# A minibinder against a bacterial four helix bundle protein

The target, a four helix bundle protein from bacteria: MKLEELKVYQISMDLADEVHDLVTQWDHFYKYSTAQQLLDAADSISANISEGFGRFHFKDHKNFLYFSRGSLFETKTWLTKAYRRNLITEEKFNELIEKYNSLGIKLNNYINSIGPKNS

The starting binder, 80 residues long: SILAAKVAEFKAIMELDPEWFGTISSQADGNAEEYAKTEPRQGRLFARLHERLFTLIQEAETPVTKEDVVAVLDEVLAED

Co-folded model of the target and the binder:
Amino acid sequence: MKLEELKVYQISMDLADEVHDLVTQWDHFYKYSTAQQLLDAADSISANISEGFGRFHFKDHKNFLYFSRGSLFETKTWLTKAYRRNLITEEKFNELIEKYNSLGIKLNNYINSIGPKNS
Amino acid sequence: SILAAKVAEFKAIMELDPEWFGTISSQADGNAEEYAKTEPRQGRLFARLHERLFTLIQEAETPVTKEDVVAVLDEVLAED
């Protein structure tokens, strides 16, 4: 199975692109603060999935998936900060939070499916 | 059959192993490889089981439950 076929990877990549398109519209002041933090967190979700996927030992794989889950919570935090700072509409905020919550469910299912190799 | 015996073991694993899903999925893959030459039909059923468990993970919109996994186990067993 290839990394690119993994749903959690595909969805995390697509959502990070949505975040990128959102934050590129923001005033210059916010690009080097809130936007940078939000996009870094969103990009880290898929980056950690891919790093775990390259690990031979299943505990190493799971650890990077835990880091990915941490980045997902951080993304939701920065989305919340962006909303409270009036950088996104309530409608867009709710839409993205729902999408990241759905990704969180799939990520947890994937984490739980990782187990010891048999021979 | 070999599959029927292993499905019973997998159901026991679900109640005893905190890593039960990963254990079952990994063992299905291992059994597919183990039986590929000596029991090729059984080997293909284990490969199908592993593949359907992975599809369940990829497509689920809700937390995967033990009932979801049992349904997959019973489906593949019915093909034996």

The site combines the target's N-terminal residues, Met1 to Lys7, with its Lys62, a helical stretch from Ile105 to Ser113, and the tail that runs on to Ser119. From the binder's third helix, Phe54 and Gln58 meet the N-terminal segment, while Ile57 and the following loop lie along the helical stretch. Binder Phe21 rests against target Ser113, and binder Glu19 pairs with target Lys62.

The structures here are models, and every effect on binding is computed rather than measured. Each trial mutates the best design so far, the incumbent. Residues belong to the binder unless identified as the target's.

## Trial 1. Position 63

With valine in place of Pro63, predicted binding is essentially unchanged, and the incumbent stays. The loop proline rests on target Ile105, whereas valine only grazes target Ile105 and Asn109. That packing appears to contribute little.

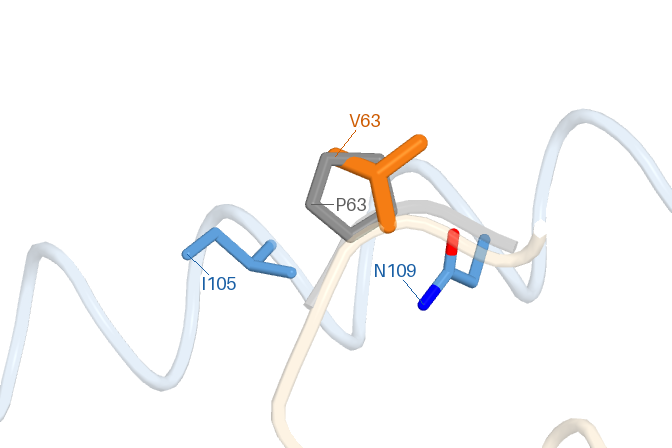
Valine in place of Pro63 near target Ile105 and Asn109, with the old side chain gray, the new one orange and target residues blue. Here and below, any dashes link polar atoms that lie close in one sampled model; the description keeps to bonds found in a majority of the models.

## Trial 2. Position 21

Glutamate in place of Phe21 is disfavored by the calculation. Contact from this second-helix position shifts from target Ser113 to target Asn112. A flexible, charged side chain is probably a poor substitute for the ring's broad surface.

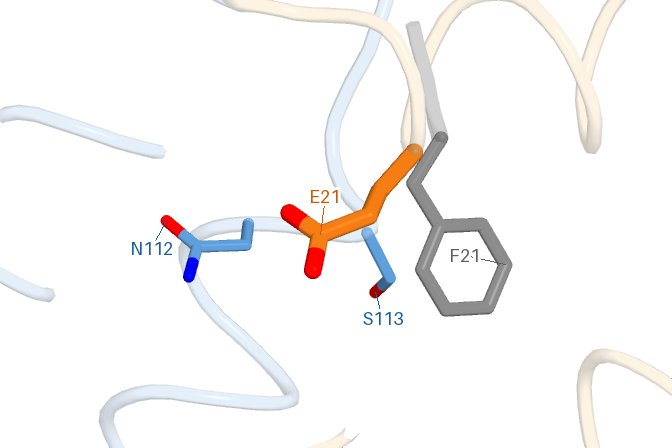
Glutamate in place of Phe21, beside target Asn112 and Ser113.

## Trial 3. Position 59

Tyrosine in place of Glu59 leaves predicted binding about the same and is not kept. The third-helix glutamate hardly reaches target Lys7 and Lys106. Tyrosine lies against target Lys7, Gln58 gains a hydrogen bond to that lysine's backbone, and Phe21 reaches target Asn112. Added contacts need not bring an advantage.

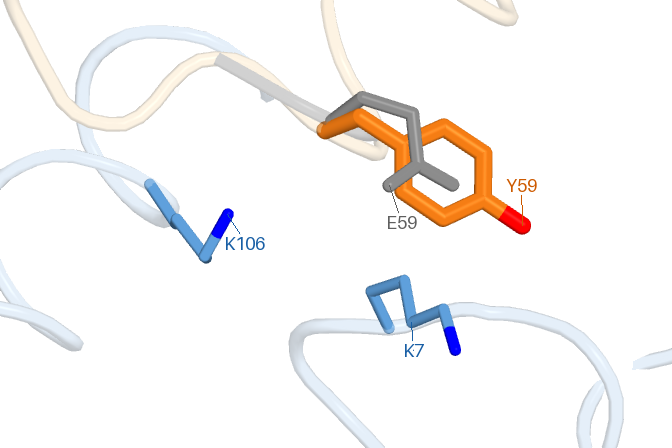
Tyrosine in place of Glu59, with target Lys7 and Lys106.

## Trial 4. Positions 54 and 57

Isoleucine in place of Phe54, together with phenylalanine in place of Ile57, greatly reduces predicted binding. Residue 54 nearly loses target Met1. Residue 57 keeps target Asn109 and Ser113 but exchanges target Tyr110 for Asn112, and Gln58 loses its hydrogen bond to target Glu5. The third helix may sit less well, though neither mutation can be singled out.

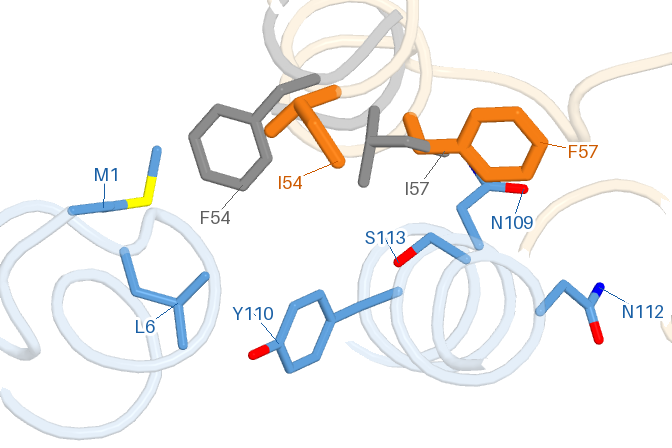
Isoleucine in place of Phe54 and phenylalanine in place of Ile57, near target Met1, Asn109 and Tyr110.

## Trial 5. Position 58

Isoleucine in place of Gln58 is strongly disfavored by the calculation. Glutamine hydrogen-bonds to the backbone of target Glu5, lies against target Leu6 and Lys7, and bonds through its own backbone to target Lys106. The variant cannot be placed reliably, so its contacts are unknown; losing the amide is a plausible cause.

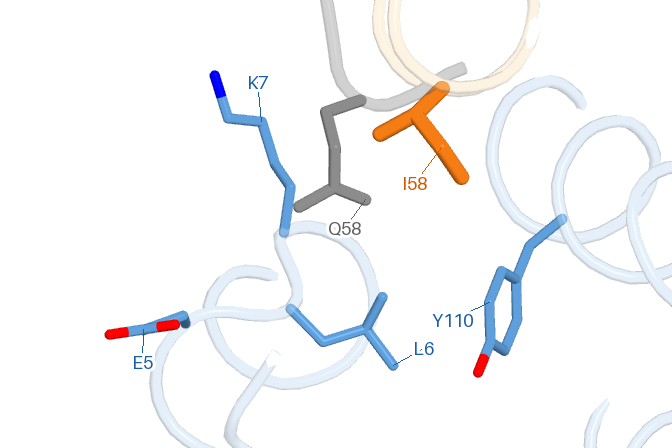
Isoleucine in place of Gln58, with target Glu5, Leu6, Lys7 and Tyr110.

## Trial 6. Positions 27 and 57

With threonine in place of Gln27 and valine in place of Ile57, predicted binding is improved, and this design becomes the incumbent. Where glutamine only brushes target Asn118, threonine packs against it and hydrogen-bonds to its backbone. Valine keeps target Asn109 and Tyr110 while releasing target Ser113. Phe21 and Thr23 gain contact with target Asn112 and Asn118, respectively. The second helix may settle closer, but either mutation could be responsible.

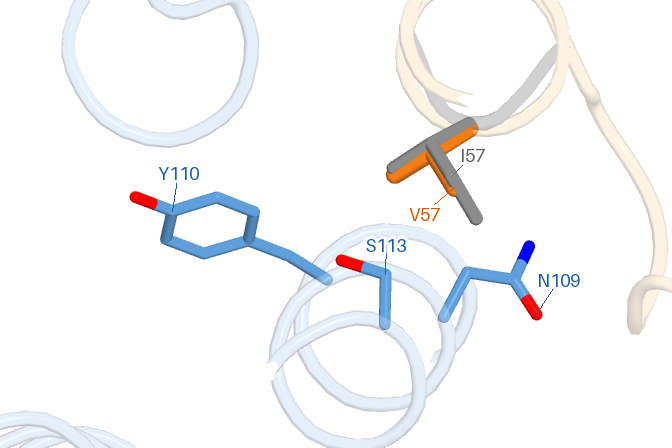
Valine in place of Ile57, beside target Asn109, Tyr110 and Ser113.

## Trial 7. Position 64

Isoleucine in place of Val64 is favored by the calculation and carried forward. Both loop residues lean on target Asn109 and bond to it through their backbone, so the extra carbon may simply fit more snugly. Elsewhere, Gln58 gains a hydrogen bond to the backbone of target Lys7, while Val57 leaves target Asn109.

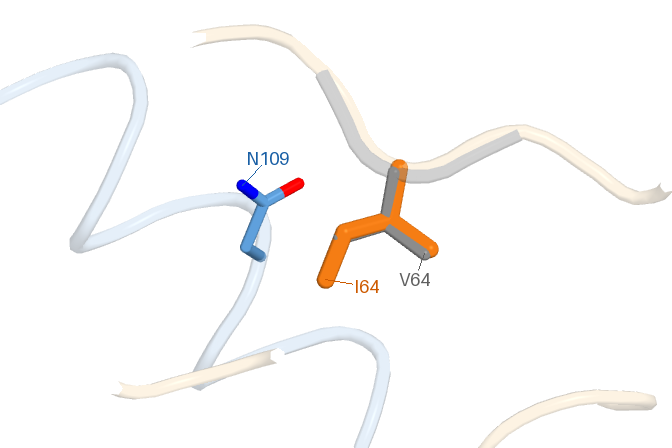
Isoleucine in place of Val64, next to target Asn109.

## Trial 8. Positions 54 and 64

Leucine in place of Phe54 and valine in place of Ile64 together reduce predicted binding. Phenylalanine spans target Met1 and Leu6, but leucine reaches only the methionine. Valine preserves the contacts with target Asn109, yet Gln58 loses its bond to target Lys7. Reversing trial 7 could account for the decline, leaving leucine's share uncertain.

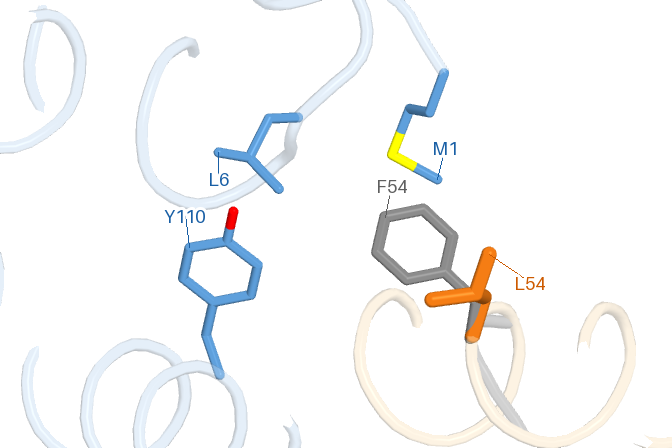
Leucine in place of Phe54, with target Met1, Leu6 and Tyr110.

## Trial 9. Position 21

With valine in place of Phe21, predicted binding is sharply reduced. Both residues touch target Asn112 and Ser113, so the contact partners do not explain it. Taken with trial 2, the result suggests a need for a large aromatic surface, beyond hydrophobicity alone.

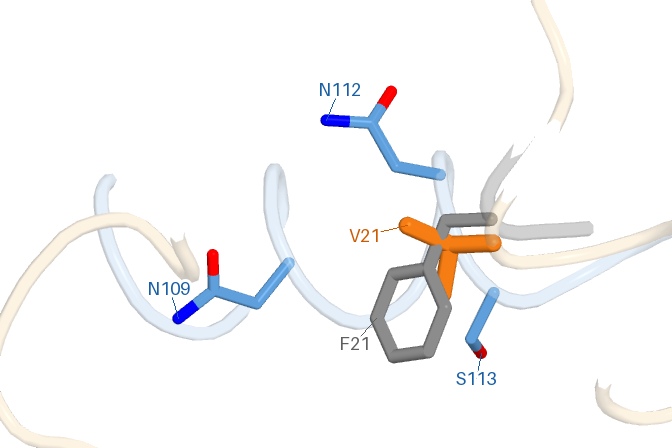
Valine in place of Phe21, near target Asn109, Asn112 and Ser113.

## Trial 10. Position 26

Glycine in place of Ser26 improves predicted binding and joins the incumbent. Serine hydrogen-bonds to the backbone of target Gly115 and Pro116; glycine instead bonds backbone to backbone with target Asn118. Asp29 and Glu33 now meet target Lys117, and Asn31 meets target Ser119. Removing the side chain seems to let the target's tail lie along the second helix.

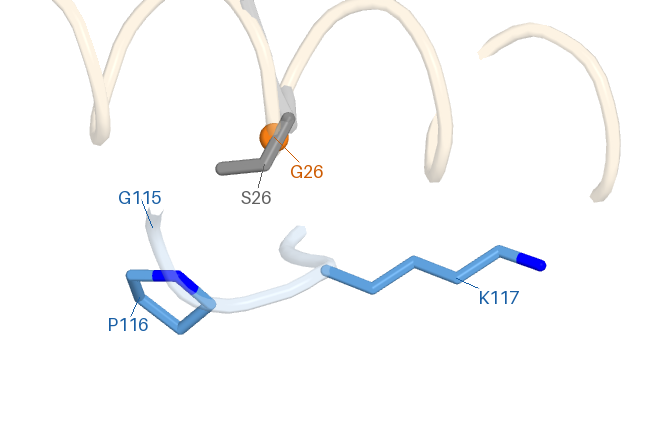
Glycine in place of Ser26, beside target Gly115, Pro116 and Lys117.

## Trial 11. Positions 26 and 61

Serine in place of Gly26, combined with aspartate in place of Glu61, is disfavored by the calculation. Serine returns to target Gly115 and Pro116, and the tail contacts gained in trial 10 disappear. Aspartate maintains the loop's salt bridge to target Lys106, making serine the likelier cause.

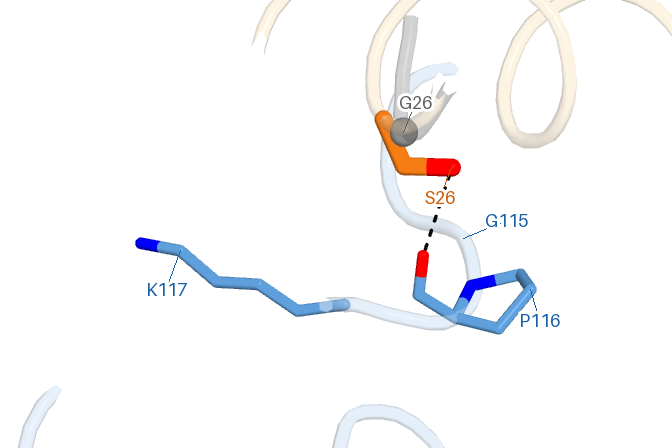
Serine in place of Gly26, beside target Gly115, Pro116 and Lys117.

## Trial 12. Positions 22 and 25

With asparagine in place of both Gly22 and Ser25, predicted binding is greatly reduced. Asn22 retains glycine's backbone bond to target Asn112 and presses on target Ser113, Ile114 and Gly115. Asn25 bonds to the backbone of target Ser113, which serine scarcely reaches. However, Glu19 loses its salt bridge to target Lys62, and Glu33 its packing against target Lys117. Added bulk at either position may displace the helix.

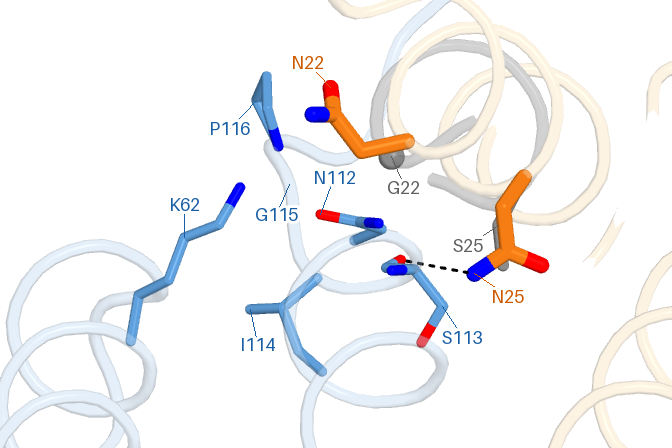
Asparagine in place of Gly22 and Ser25, with target Lys62 and Asn112 through Pro116.

## Trial 13. Positions 58 and 63

Leucine in place of Gln58 and aspartate in place of Pro63 are heavily disfavored by the calculation. Leucine still touches target Lys7, but its side chain cannot hydrogen-bond to the backbone of target Glu5 and Lys7. Aspartate largely gives up target Ile105. Trial 5 points to the missing glutamine, although the new charge may also contribute.

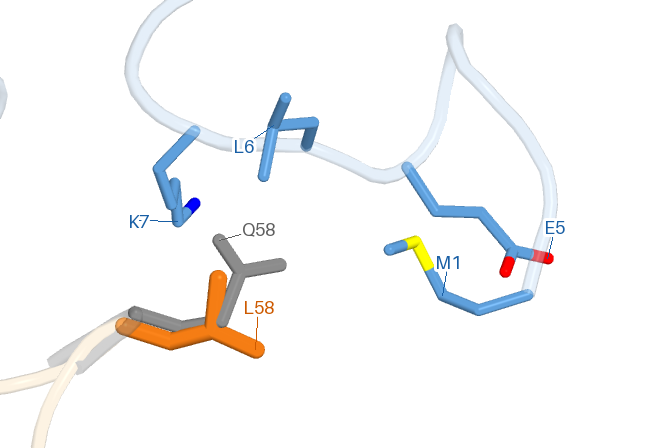
Leucine in place of Gln58, near target Met1, Glu5, Leu6 and Lys7.

## Trial 14. Position 63

Serine in place of Pro63 leaves predicted binding effectively unchanged, so proline stays. Like valine earlier, serine only skims target Ile105 and Asn109, again suggesting that proline's packing is dispensable.

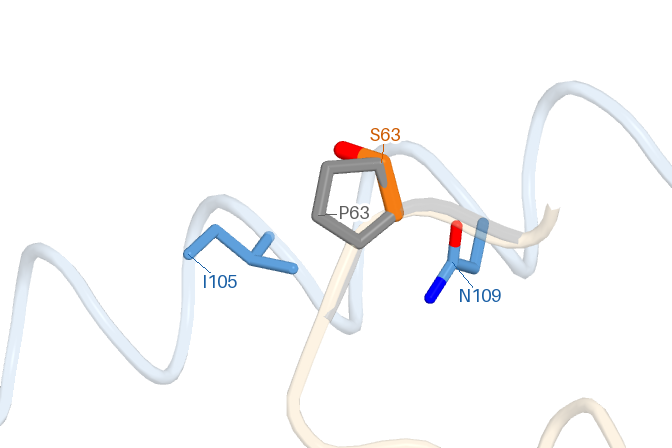
Serine in place of Pro63, with target Ile105 and Asn109.

## Trial 15. Positions 14 and 27

With leucine in place of Met14 and asparagine in place of Thr27, predicted binding is about the same, and neither is kept. Position 14, in the first helix, has no lasting target contact either way. Thr27 now only grazes the tail, whereas asparagine hydrogen-bonds to target Pro116 and Ser119, and Asp29 gains a salt bridge to target Lys117. Losses may offset these gains: Gly26 loses its bond to target Asn118, and Asn31 leaves target Ser119.

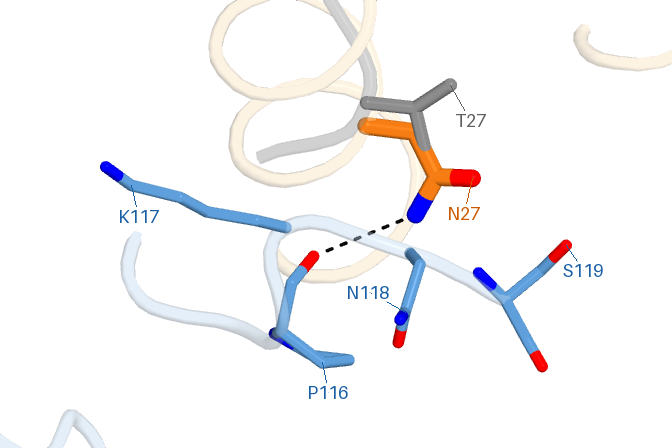
Asparagine in place of Thr27, alongside target Pro116 through Ser119.

## Trial 16. Position 64

Threonine in place of Ile64 reduces predicted binding. The backbone bond to target Asn109 survives, while a side-chain hydrogen bond replaces the packing against it. Since valine also trails isoleucine, nonpolar bulk appears more useful here than another polar bond.

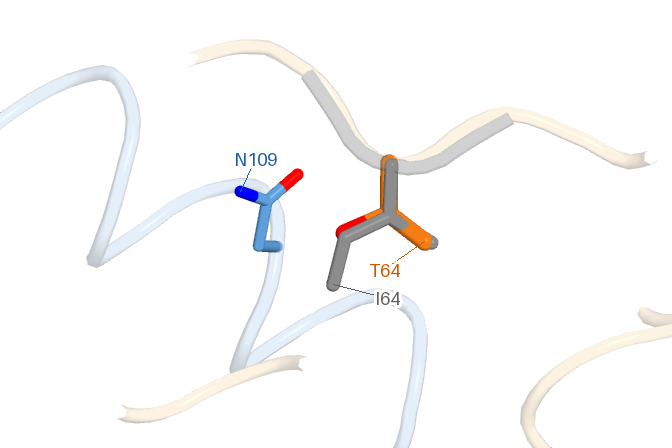
Threonine in place of Ile64, next to target Asn109.

## Trial 17. Position 22

Tyrosine in place of Gly22 is strongly disfavored by the calculation. The ring spreads across target Ser113 to Pro116, but the backbone bond to target Asn112 is lost. Phe21, Asn31 and Glu33 also lose packing contacts. As in trial 12, a side chain here probably obstructs close approach.

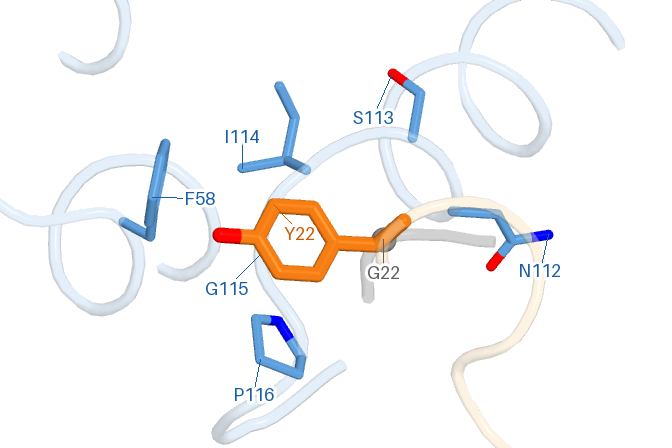
Tyrosine in place of Gly22, with target Phe58 and Asn112 through Pro116.

## Trial 18. Positions 26 and 58

With glutamate in place of Gly26 and methionine in place of Gln58, predicted binding is greatly reduced. Glutamate lies against target Gly115 to Lys117, but the bond to target Asn118 and the tail packing of Asp29, Asn31 and Glu33 vanish. Methionine keeps glutamine's packing without its side-chain hydrogen bonds. Both mutations plausibly contribute.

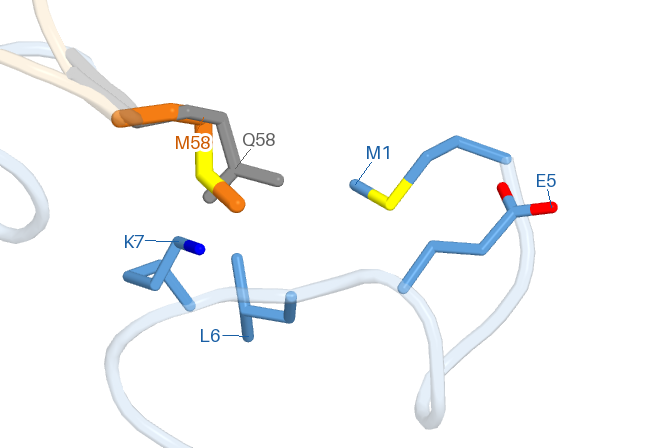
Methionine in place of Gln58, near target Met1, Glu5, Leu6 and Lys7.

## What the target wants

The best design overall comes from trial 10. It carries Gly26, Thr27, Val57 and Ile64, and its predicted binding is greatly improved over the start, with a confidently modeled interface.

Its sequence: SILAAKVAEFKAIMELDPEWFGTISGTADGNAEEYAKTEPRQGRLFARLHERLFTLVQEAETPITKEDVVAVLDEVLAED

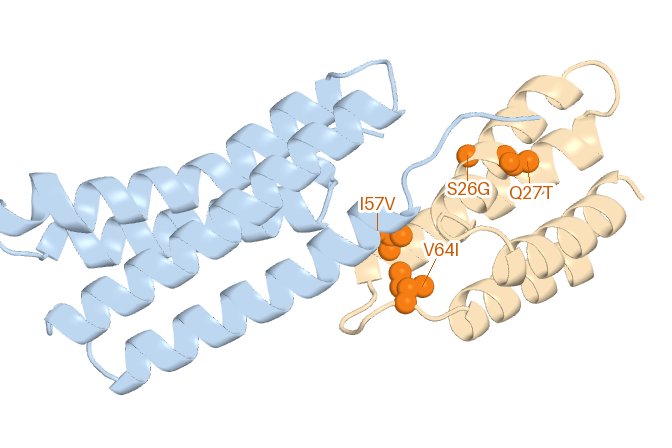
The final complex, with the target pale blue, the binder pale orange and side chains that differ from the start as orange spheres.

Along the second helix, the predictions favor phenylalanine at 21, against target Asn112 and Ser113, and glycines at 22 and 26, bonding backbone to backbone with target Asn112 and Asn118. On the third helix they favor Gln58, whose amide engages the backbone of target Glu5 and Lys7. Hydrophobic Phe54 and Val57 cover target Met1, Leu6 and Tyr110, although neither position is tested alone. In the following loop, isoleucine at 64 is preferred against target Asn109. Glu19, Glu33 and Glu61 pair with target Lys62, Lys117 and Lys106, respectively, though their individual worth is not established.

The calculation tolerates tyrosine at 59 and valine or serine at 63. It disfavors giving up the ring at 21, adding side chains at 22 or 26, making 58 nonpolar, and putting a smaller or polar residue at 64, even when the replacement makes new contacts of its own.